A glutamate sits midway along a helix of our target, where it meets both a leucine and a lysine from the nanobody we start with. The target is the Mu-like prophage FluMu N-terminal domain-containing protein from Comamonadaceae.

Here is its sequence: MATKNQSRAAGPATRGLKVTARPASFRRGGHTFSGEAKTIPLSELSAEQVEQITTDPNLVVQEVDIEPPAEA

And here is the starting nanobody: EVKLVESGGGLVQPGGSLRLSCAASGSVFSLLFEGWYRQTPGKQRDLVADIDSSGNIYYGDSVKGRFTISRDNTKNTVYLQMNSLKPEDTAVYYCYGLLFGKPKYWGQGTQVTVSS

Here is the predicted structure of the unmutated complex.
């Protein structure tokens, strides 16, 4: 496994959350999720929304790199 | 797990400046947000400013234009430059970090007092 750098590797405004709900439909952090993955840029989320989404046992969440639509 | 160490608080007169620092260690590559809250006695912590892992910055309305948050990605340190300080900025300032899947981590708090 390649070792990541000590510094942050994030490019400009390119990170997001890829979210799938365990139930058929689930609302959390201002969004509705389903069994289809939904990817939300971090620029569209507050820290409170991210905390809510990433800590909920009904959601399967991955941090992903994405191209930003615009700087927030 | 993330450890946050704050510095830079103190007593300053109105119109003065202070710079707060927050050094992060541990799982710093997993941090999604880092920033600052402040709290006066008997009140809830208020978000002052934060920066996400993509570099997006937010400022609370009462500090916008006066405070500047920045991050040194090579040192995993977040700074809060506070200019044009007012008595209402008096509070305990807490650094925070948000890891993926965990509740916020908090620093120990540093007192900022703005008084004549």
């Amino acid at each position: 496994m390649a070792t990541k750098n000590q510094s942050r590797a994030a490019g400009p405004a390119t990170r997001g959350l890829k979210v799938t709900a365990r139930p058929a439909s689930f609302r959390r952090g201002g969004h509705t999720f389903s069994g289809e993955a939904k990817t939300i840029p971090l620029s569209e989320l507050s820290a409170e929304q991210v905390e809510q989404i990433t800590t909920d046992p009904n959601l399967v969440v991955q941090e992903v790199d994405i191209e930003p639509p615009a700087e927030a | 797990e993330v450890k946050l160490v704050e510095s830079g608080g103190g007593l300053v007169q109105p119109g003065g400046s202070l710079r707060l620092s927050c050094a992060a260690s541990g799982s710093v590559f997993s941090l999604l947000f880092e920033g600052w809250y402040r709290q006066t006695p008997g009140k809830q912590r208020d978000l002052v400013a934060d920066i996400d892992s993509s570099g997006n910055i937010y400022y609370g309305d009462s500090v916008k234009g006066r405070f500047t948050i920045s991050r040194d990605n090579t040192k995993n340190t977040v700074y809060l430059q506070m200019n044009s300080l007012k008595p209402e900025d008096t509070a305990v300032y807490y650094c925070y970090g948000l890891l993926f899947g965990k509740p916020k981590y908090w620093g120990q708090g540093t007192q900022v007092t703005v008084s004549s």

Every structure and outcome you will see is computed, and none has been tested at the bench. Numbering runs sequentially along each chain, without an antibody scheme.

That glutamate is Glu51, and the binder's CDR3 loop lies against its helix and the nearby strands. CDR1 touches the same region, while CDR2 reaches target Arg15 and Ser43. All substitutions are in the binder, and each mutant is built on and compared with the best design so far, the baseline.

We begin with Ser53→Phe/Pro103→Arg. The serine only brushes target Arg15, Leu42 and Glu63, and the proline grazes Glu51 and Thr55. Predicted affinity is about unchanged, so the baseline stays. Phe53 rests against target Arg8 and Arg15, but the binder shifts and its Ser54 loses a hydrogen bond, perhaps cancelling the gain.

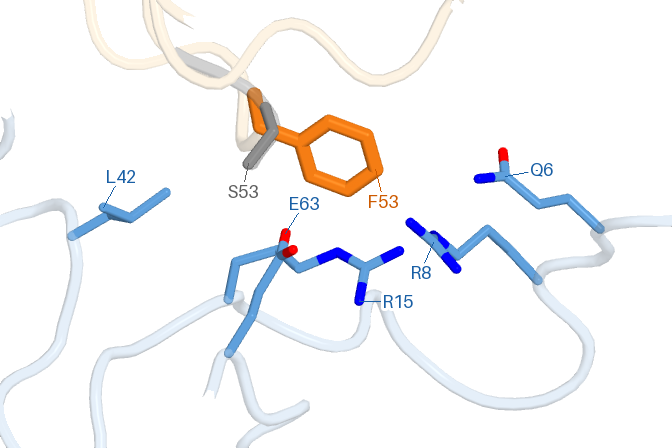
Ser53→Phe near target Arg8 and Arg15, with the old side chain gray, the new one orange and the target's residues blue. Dashes in these pictures mark polar contacts in a single prediction; the text follows the consensus of the predictions, so the two can differ.

Next comes Ser54→Tyr/Phe100→Tyr/Pro103→Ala/Lys104→Asn. Ser54 hydrogen-bonds to the target's Arg15 backbone, Phe100 nestles among Leu17, Thr54, Val61, Gln62 and Glu63, and Lys104 forms salt bridges with Glu48 and Glu51. Predicted affinity decreases sharply, and the binder cannot be placed reliably. Losing the charge pairing or burying a hydroxyl could each be responsible.

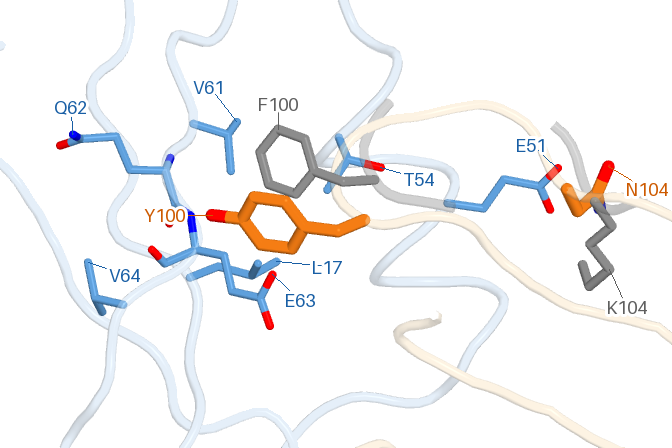
Phe100→Tyr/Lys104→Asn, overlaid on the earlier pose near target Leu17 and Glu51.

Now take Asp52→Ile/Ser54→Gln/Gly101→Ser/Lys104→His. Asp52 skims target Leu42 and Ser43, while the backbone of Gly101 hydrogen-bonds to target Thr54. The result is a large decrease in predicted affinity, with no dependable complex. Histidine is mostly neutral, so it probably replaces the lysine poorly, though any of these substitutions may contribute.

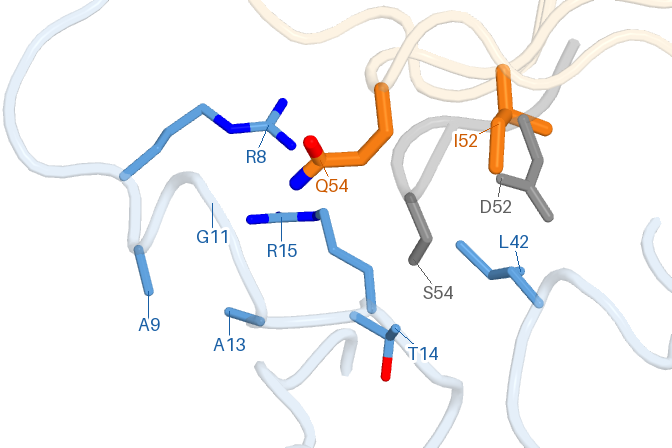
Ser54→Gln/Asp52→Ile beside target Thr14, Arg15 and Leu42.

In Asp52→Asn/Ser53→Phe/Asn56→Lys/Pro103→Arg, the only close contact being replaced is that of Asn56 with target Ser43. Predicted affinity increases, and all four substitutions enter the baseline. In a shifted pose, Lys56 hydrogen-bonds to the Ser43 backbone and Phe53 lies against target Arg15 and Leu42, although Ser54 again loses its bond. Only Asn52 and Lys56 distinguish this from our first mutant, so one or both apparently make the difference. Lysine's reach may help it find a backbone carbonyl.

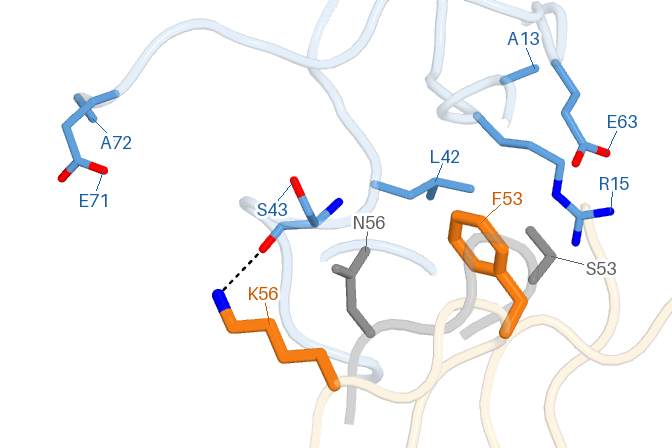
Ser53→Phe/Asn56→Lys with target Arg15, Leu42 and Ser43.

From there we try Phe53→Val/Tyr58→His/Phe100→Asn/Gly101→Ser. This replaces two packed rings, the hydrogen-bonding glycine and a tyrosine lightly touching target Ser43 and Leu45. Predicted affinity decreases steeply, leaving the pose uncertain. A small, polar asparagine seems a poor match for target Leu17 and Val61.

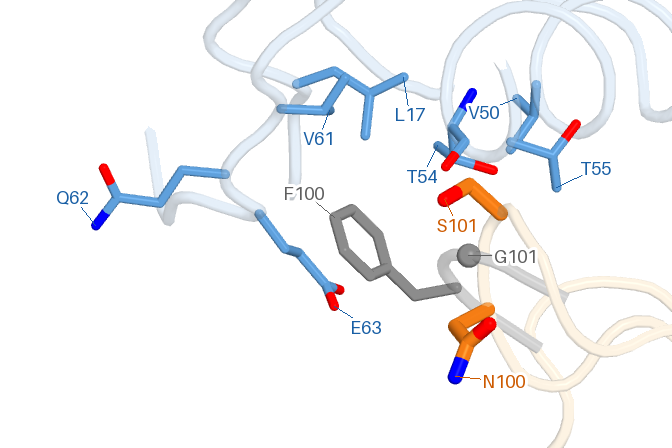
Phe100→Asn/Gly101→Ser, overlaid on the earlier pose near target Leu17, Thr54 and Val61.

What about Leu32→Glu/Gly101→Asp? The CDR1 leucine sits loosely by target Arg15, Leu42, Val50 and Glu63, and the glycine bonds to Thr54. We get a large decrease in predicted affinity and no trustworthy pose. Two new acids may be unwelcome on a surface already rich in glutamate.

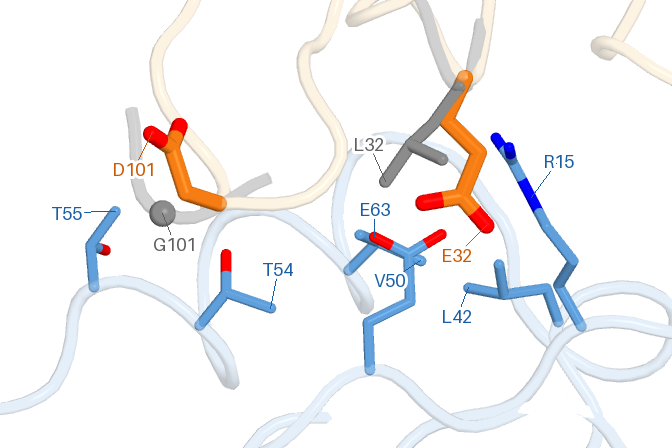
Leu32→Glu/Gly101→Asp, overlaid on the earlier pose near target Val50, Thr54 and Glu63.

Consider Ser30→Lys/Tyr96→Arg/Phe100→Tyr/Arg103→Ile. Ser30 has no steady partner and Arg103 makes only glancing contact, but Tyr96 covers target Ala47 and Phe100 lies between helix and strands. Predicted affinity decreases greatly, and no clear arrangement emerges. The two aromatic positions are the likelier culprits, having more packing to lose.

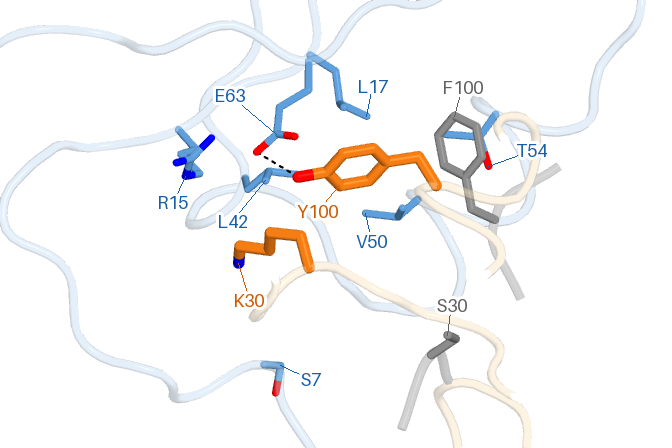
Phe100→Tyr/Ser30→Lys with target Arg15, Leu17 and Glu63.

Leu31→Arg/Asn52→Arg/Phe100→Pro/Gly101→Met alters two residues with little or no contact, along with the CDR3 pair at target Thr54. Here predicted affinity decreases heavily, without a reliable pose. Proline removes the aromatic ring and restricts the backbone, so the loop may well change shape.

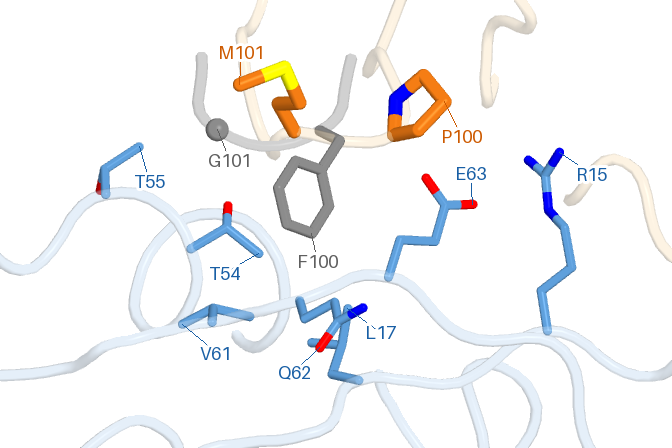
Phe100→Pro/Gly101→Met, overlaid on the earlier pose near target Leu17, Thr54 and Val61.

With Ser30→Gly/Tyr96→Arg, the one steady contact involved is the tyrosine's with target Ala47. Predicted affinity decreases sharply, and the binder's position becomes uncertain. An alanine methyl group probably suits a ring better than a charge, although glycine could also loosen CDR1.

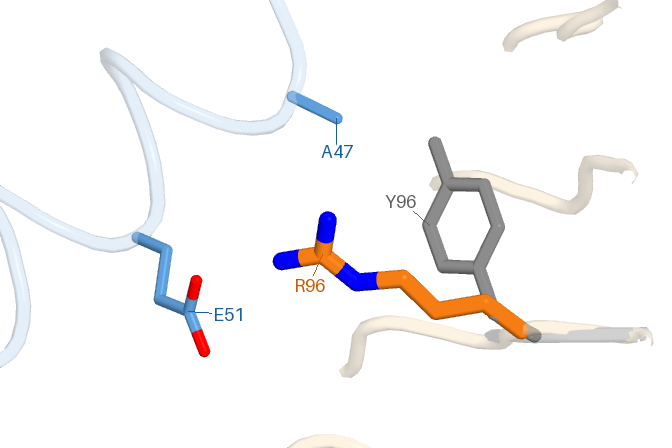
Tyr96→Arg, overlaid on the earlier pose near target Ala47 and Glu51.

Phe53→Tyr/Tyr96→Pro changes the ring on target Arg15 and Leu42 and the ring on Ala47. A large decrease in predicted affinity follows, with no convincing complex. Proline may distort the base of CDR3, but we cannot separate that from the added hydroxyl.

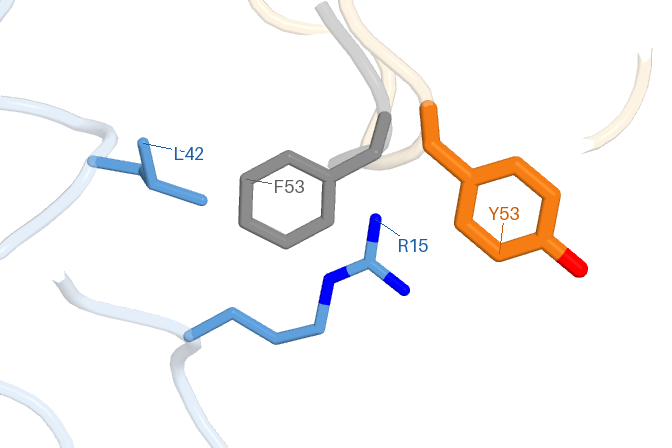
Phe53→Tyr, overlaid on the earlier pose near target Arg15 and Leu42.

Then we have Leu32→Ile/Lys56→Arg/Leu98→Phe/Phe100→Tyr. Leu98 presses against target Ala47, Val50 and Glu51, and Lys56 bonds to target Ser43. Predicted affinity decreases sharply, and the pose is unresolved. Each substitution is chemically conservative, which suggests that exact shape matters, perhaps most where CDR3 is closely packed.

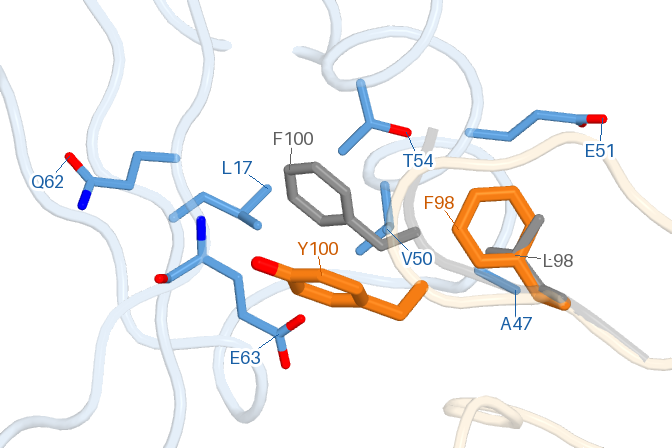
Phe100→Tyr/Leu98→Phe, overlaid on the earlier pose near target Leu17, Val50 and Glu51.

In Phe33→Pro/Tyr58→Phe, the tyrosine is peripheral, while the CDR1 phenylalanine rests on target Ser46, Ala47 and Val50. Predicted affinity shows a steep decrease, with no settled placement. Losing the ring at the start of the target helix is the more plausible cause.

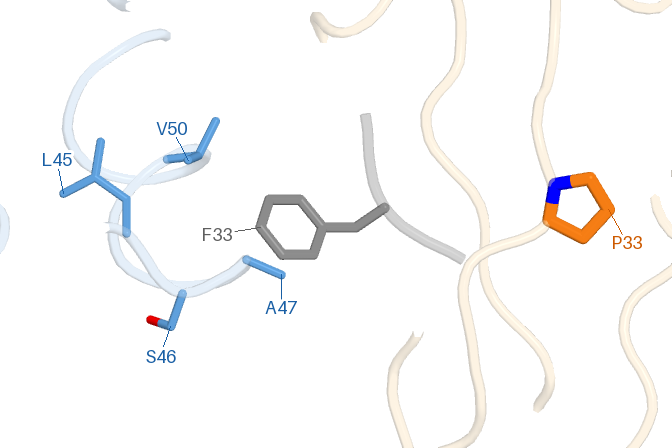
Phe33→Pro, overlaid on the earlier pose near target Ser46, Ala47 and Val50.

Our next mutant is Ser30→Gly/Ser54→Asp/Arg103→Pro/Lys104→Phe. In this baseline neither serine has a steady contact, Arg103 grazes the helix, and Lys104 holds target Glu51 by a salt bridge and a backbone hydrogen bond. Predicted affinity decreases greatly, and no pose can be trusted. Removing two positive charges near the target's glutamates is a likely cost.

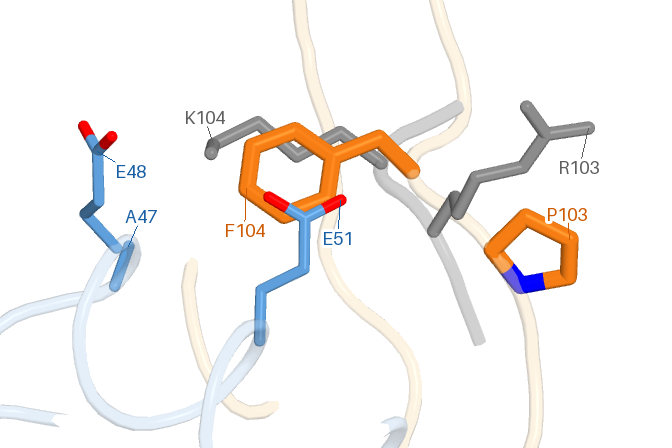
Lys104→Phe/Arg103→Pro, overlaid on the earlier pose near target Glu48 and Glu51.

Turn to Ser30→Ala/Tyr96→Lys/Leu98→Phe/Gly101→Pro. Apart from the serine, these residues line the target helix from Ala47 to Thr54. There is a large decrease in predicted affinity, and the binder finds no definite position. A charge beside Ala47, extra bulk at Val50 or a stiffened loop could each spoil the fit.

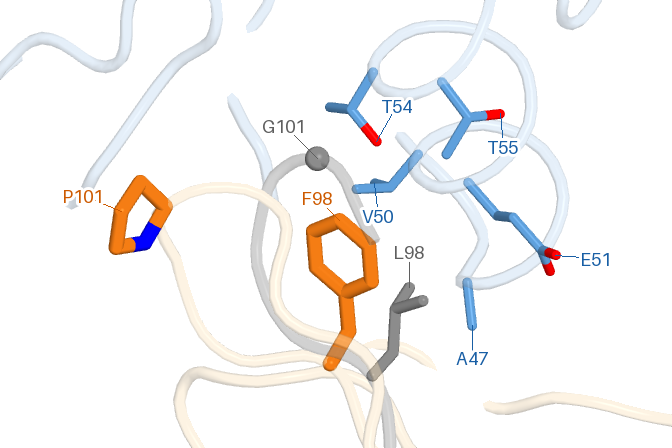
Leu98→Phe/Gly101→Pro with target Val50, Glu51 and Thr54.

Ser54→Asp/Tyr58→Asn replaces the unengaged CDR2 serine and the tyrosine skimming target Ser43 and Leu45. Predicted affinity increases greatly, and both substitutions join the baseline. Asp54 lies against target Thr14 and Arg15, hydrogen-bonds to the Arg15 backbone, and uses its own backbone to bond to Ser7. Binder Phe53 leaves target Leu42 and engages Ser7, Arg8 and Ala9, while binder Phe33 and Asn52 take over at Leu42.

An acid plausibly suits this arginine-bearing stretch, and Asn58 has no lasting partner, though removing the tyrosine may also help. We met Asp54 two mutants ago, where its companions may have masked any benefit.

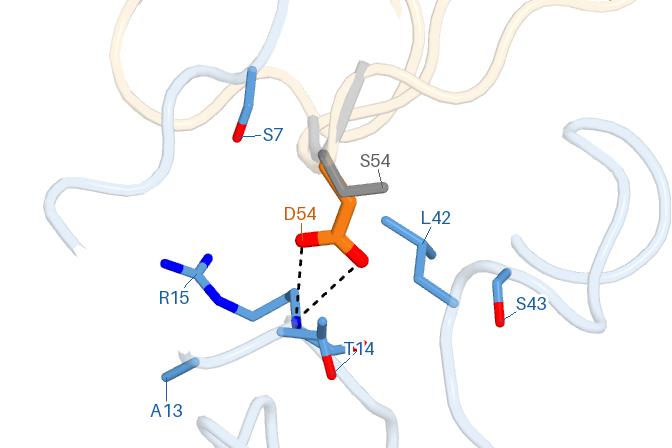
Ser54→Asp near target Ser7, Thr14 and Arg15, with the old binder overlaid on the new pose.

Now for Ile57→Gln/Gly101→His. The isoleucine just reaches target Gln6, and the glycine's backbone bonds to target Thr54. Predicted affinity decreases steeply. His101 hydrogen-bonds to the Thr54 backbone, while Gln57 finds no regular partner. Binder Asn73 gains a bond to target Arg8, but Phe53 loses its backbone bonds to Ser7 and Arg8 and its contact with Ala9. That loosening of CDR2 may contribute, as may the loss of glycine's flexibility.

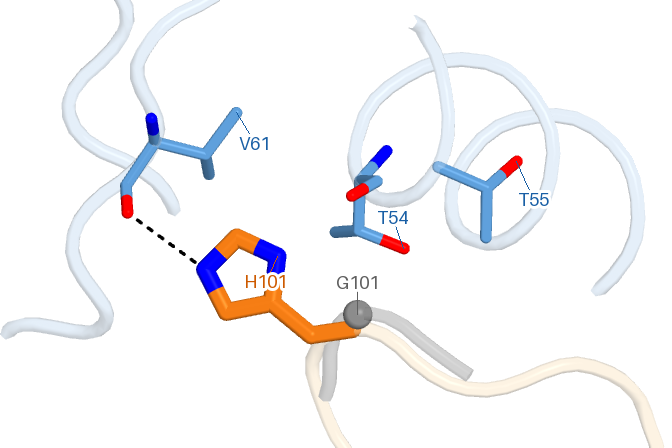
Gly101→His beside target Thr54, Thr55 and Val61.

In Val28→Ile/Phe29→Trp/Phe100→Asp/Arg103→Glu, the first two residues brush target Arg8, Phe100 sits by Leu17 and Val61, and Arg103 now leans on Glu51. We see a large decrease in predicted affinity and no credible complex. The new acids would face target Glu63 and Glu51, so repulsion probably compounds the loss of the ring.

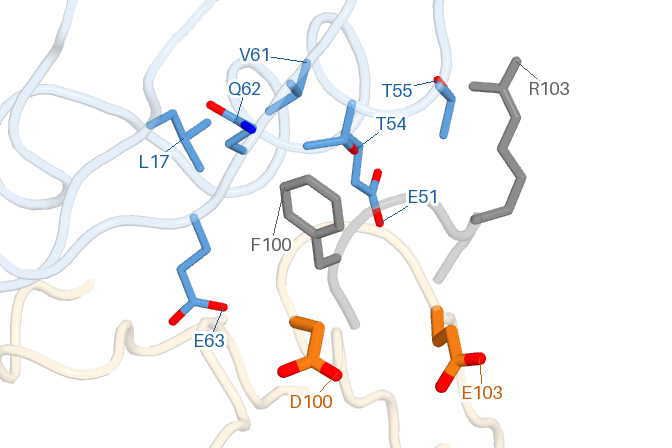
Phe100→Asp/Arg103→Glu with target Leu17, Glu51 and Glu63.

Next is Leu32→Phe/Phe53→Tyr/Leu98→Asp/Gly101→Gln. Leu32 makes only light contacts, Phe53 holds target Ser7, Arg8, Ala9 and Arg15, and the CDR3 pair lies along the helix. Predicted affinity decreases heavily, with the pose left in doubt. Aspartate seems ill suited to a place between target Val50 and Glu51, though its effect is not isolated.

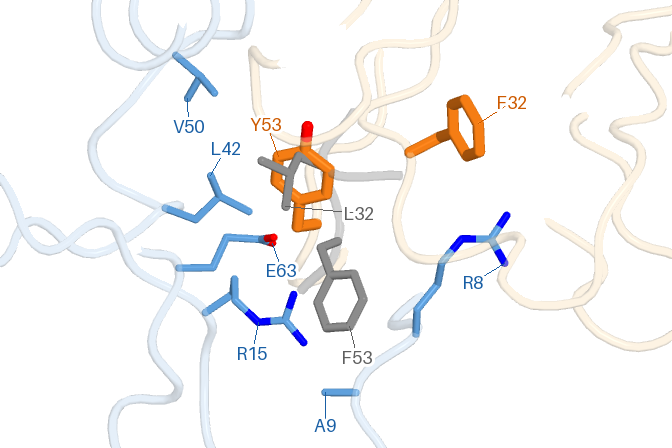
Phe53→Tyr/Leu32→Phe, overlaid on the earlier pose near target Arg8, Arg15 and Leu42.

And Ile57→Pro/Lys104→Arg? The isoleucine grazes target Gln6, and in this baseline the lysine pairs with both Glu48 and Glu51. Predicted affinity decreases. Arg104 holds Glu51 but misses Glu48, Phe53 loses its backbone bonds, and binder Glu34 loses a salt bridge to target Arg8. Both Ile57 mutants disturb Phe53, hinting that the isoleucine supports the shape of CDR2, but the arginine may share the cost.

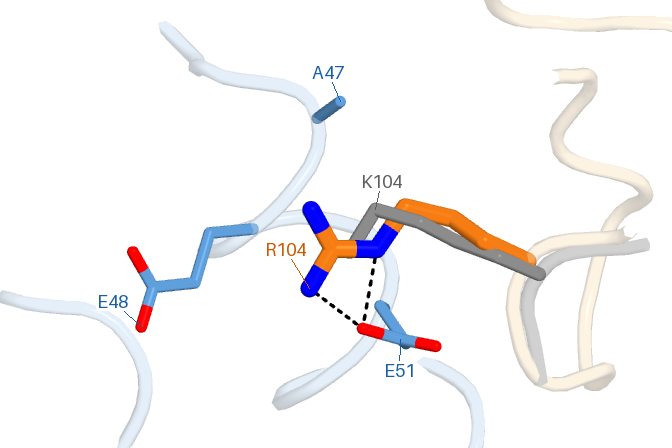
Lys104→Arg beside target Ala47, Glu48 and Glu51.

The best design overall therefore carries Asp52→Asn/Ser53→Phe/Ser54→Asp/Asn56→Lys/Tyr58→Asn/Pro103→Arg. Its interface is confidently modelled, and its predicted affinity is far above that of the start.

Here is its sequence: EVKLVESGGGLVQPGGSLRLSCAASGSVFSLLFEGWYRQTPGKQRDLVADINFDGKINYGDSVKGRFTISRDNTKNTVYLQMNSLKPEDTAVYYCYGLLFGKRKYWGQGTQVTVSS

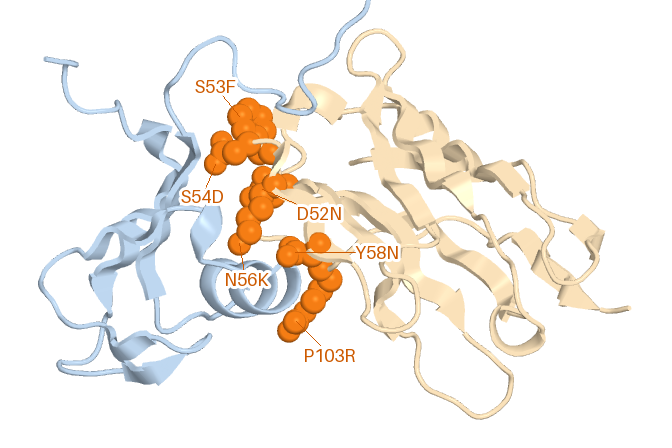
The whole final complex, with the target pale blue, the binder pale orange and side chains that differ from the start as orange spheres.

So what does this target want from a binder? The predictions favor a nonpolar core: binder Phe33, Tyr96 and Leu98 over the target helix around Ala47 and Val50, and Phe100 against target Leu17 and Val61. Beside it they favor a glycine at position 101, bonding to target Thr54, and a lysine at 104, pairing with target Glu48 and Glu51.

The room for predicted gains lies mainly in CDR2, with a phenyl ring at 53 and a short acid at 54 against the target's Ser7 to Arg15 stretch, asparagine at 52 by target Leu42, and lysine at 56 reaching target Ser43. In that pose, binder Glu34, Arg71 and Asn73 also gather around target Arg8.

Because substitutions always come in groups, these preferences remain inferences. With that caution, the predictions favor keeping Ile57 and avoiding charges or prolines in the nonpolar core, acids facing the target's glutamates, any side chain at 101, and even an added hydroxyl at 100.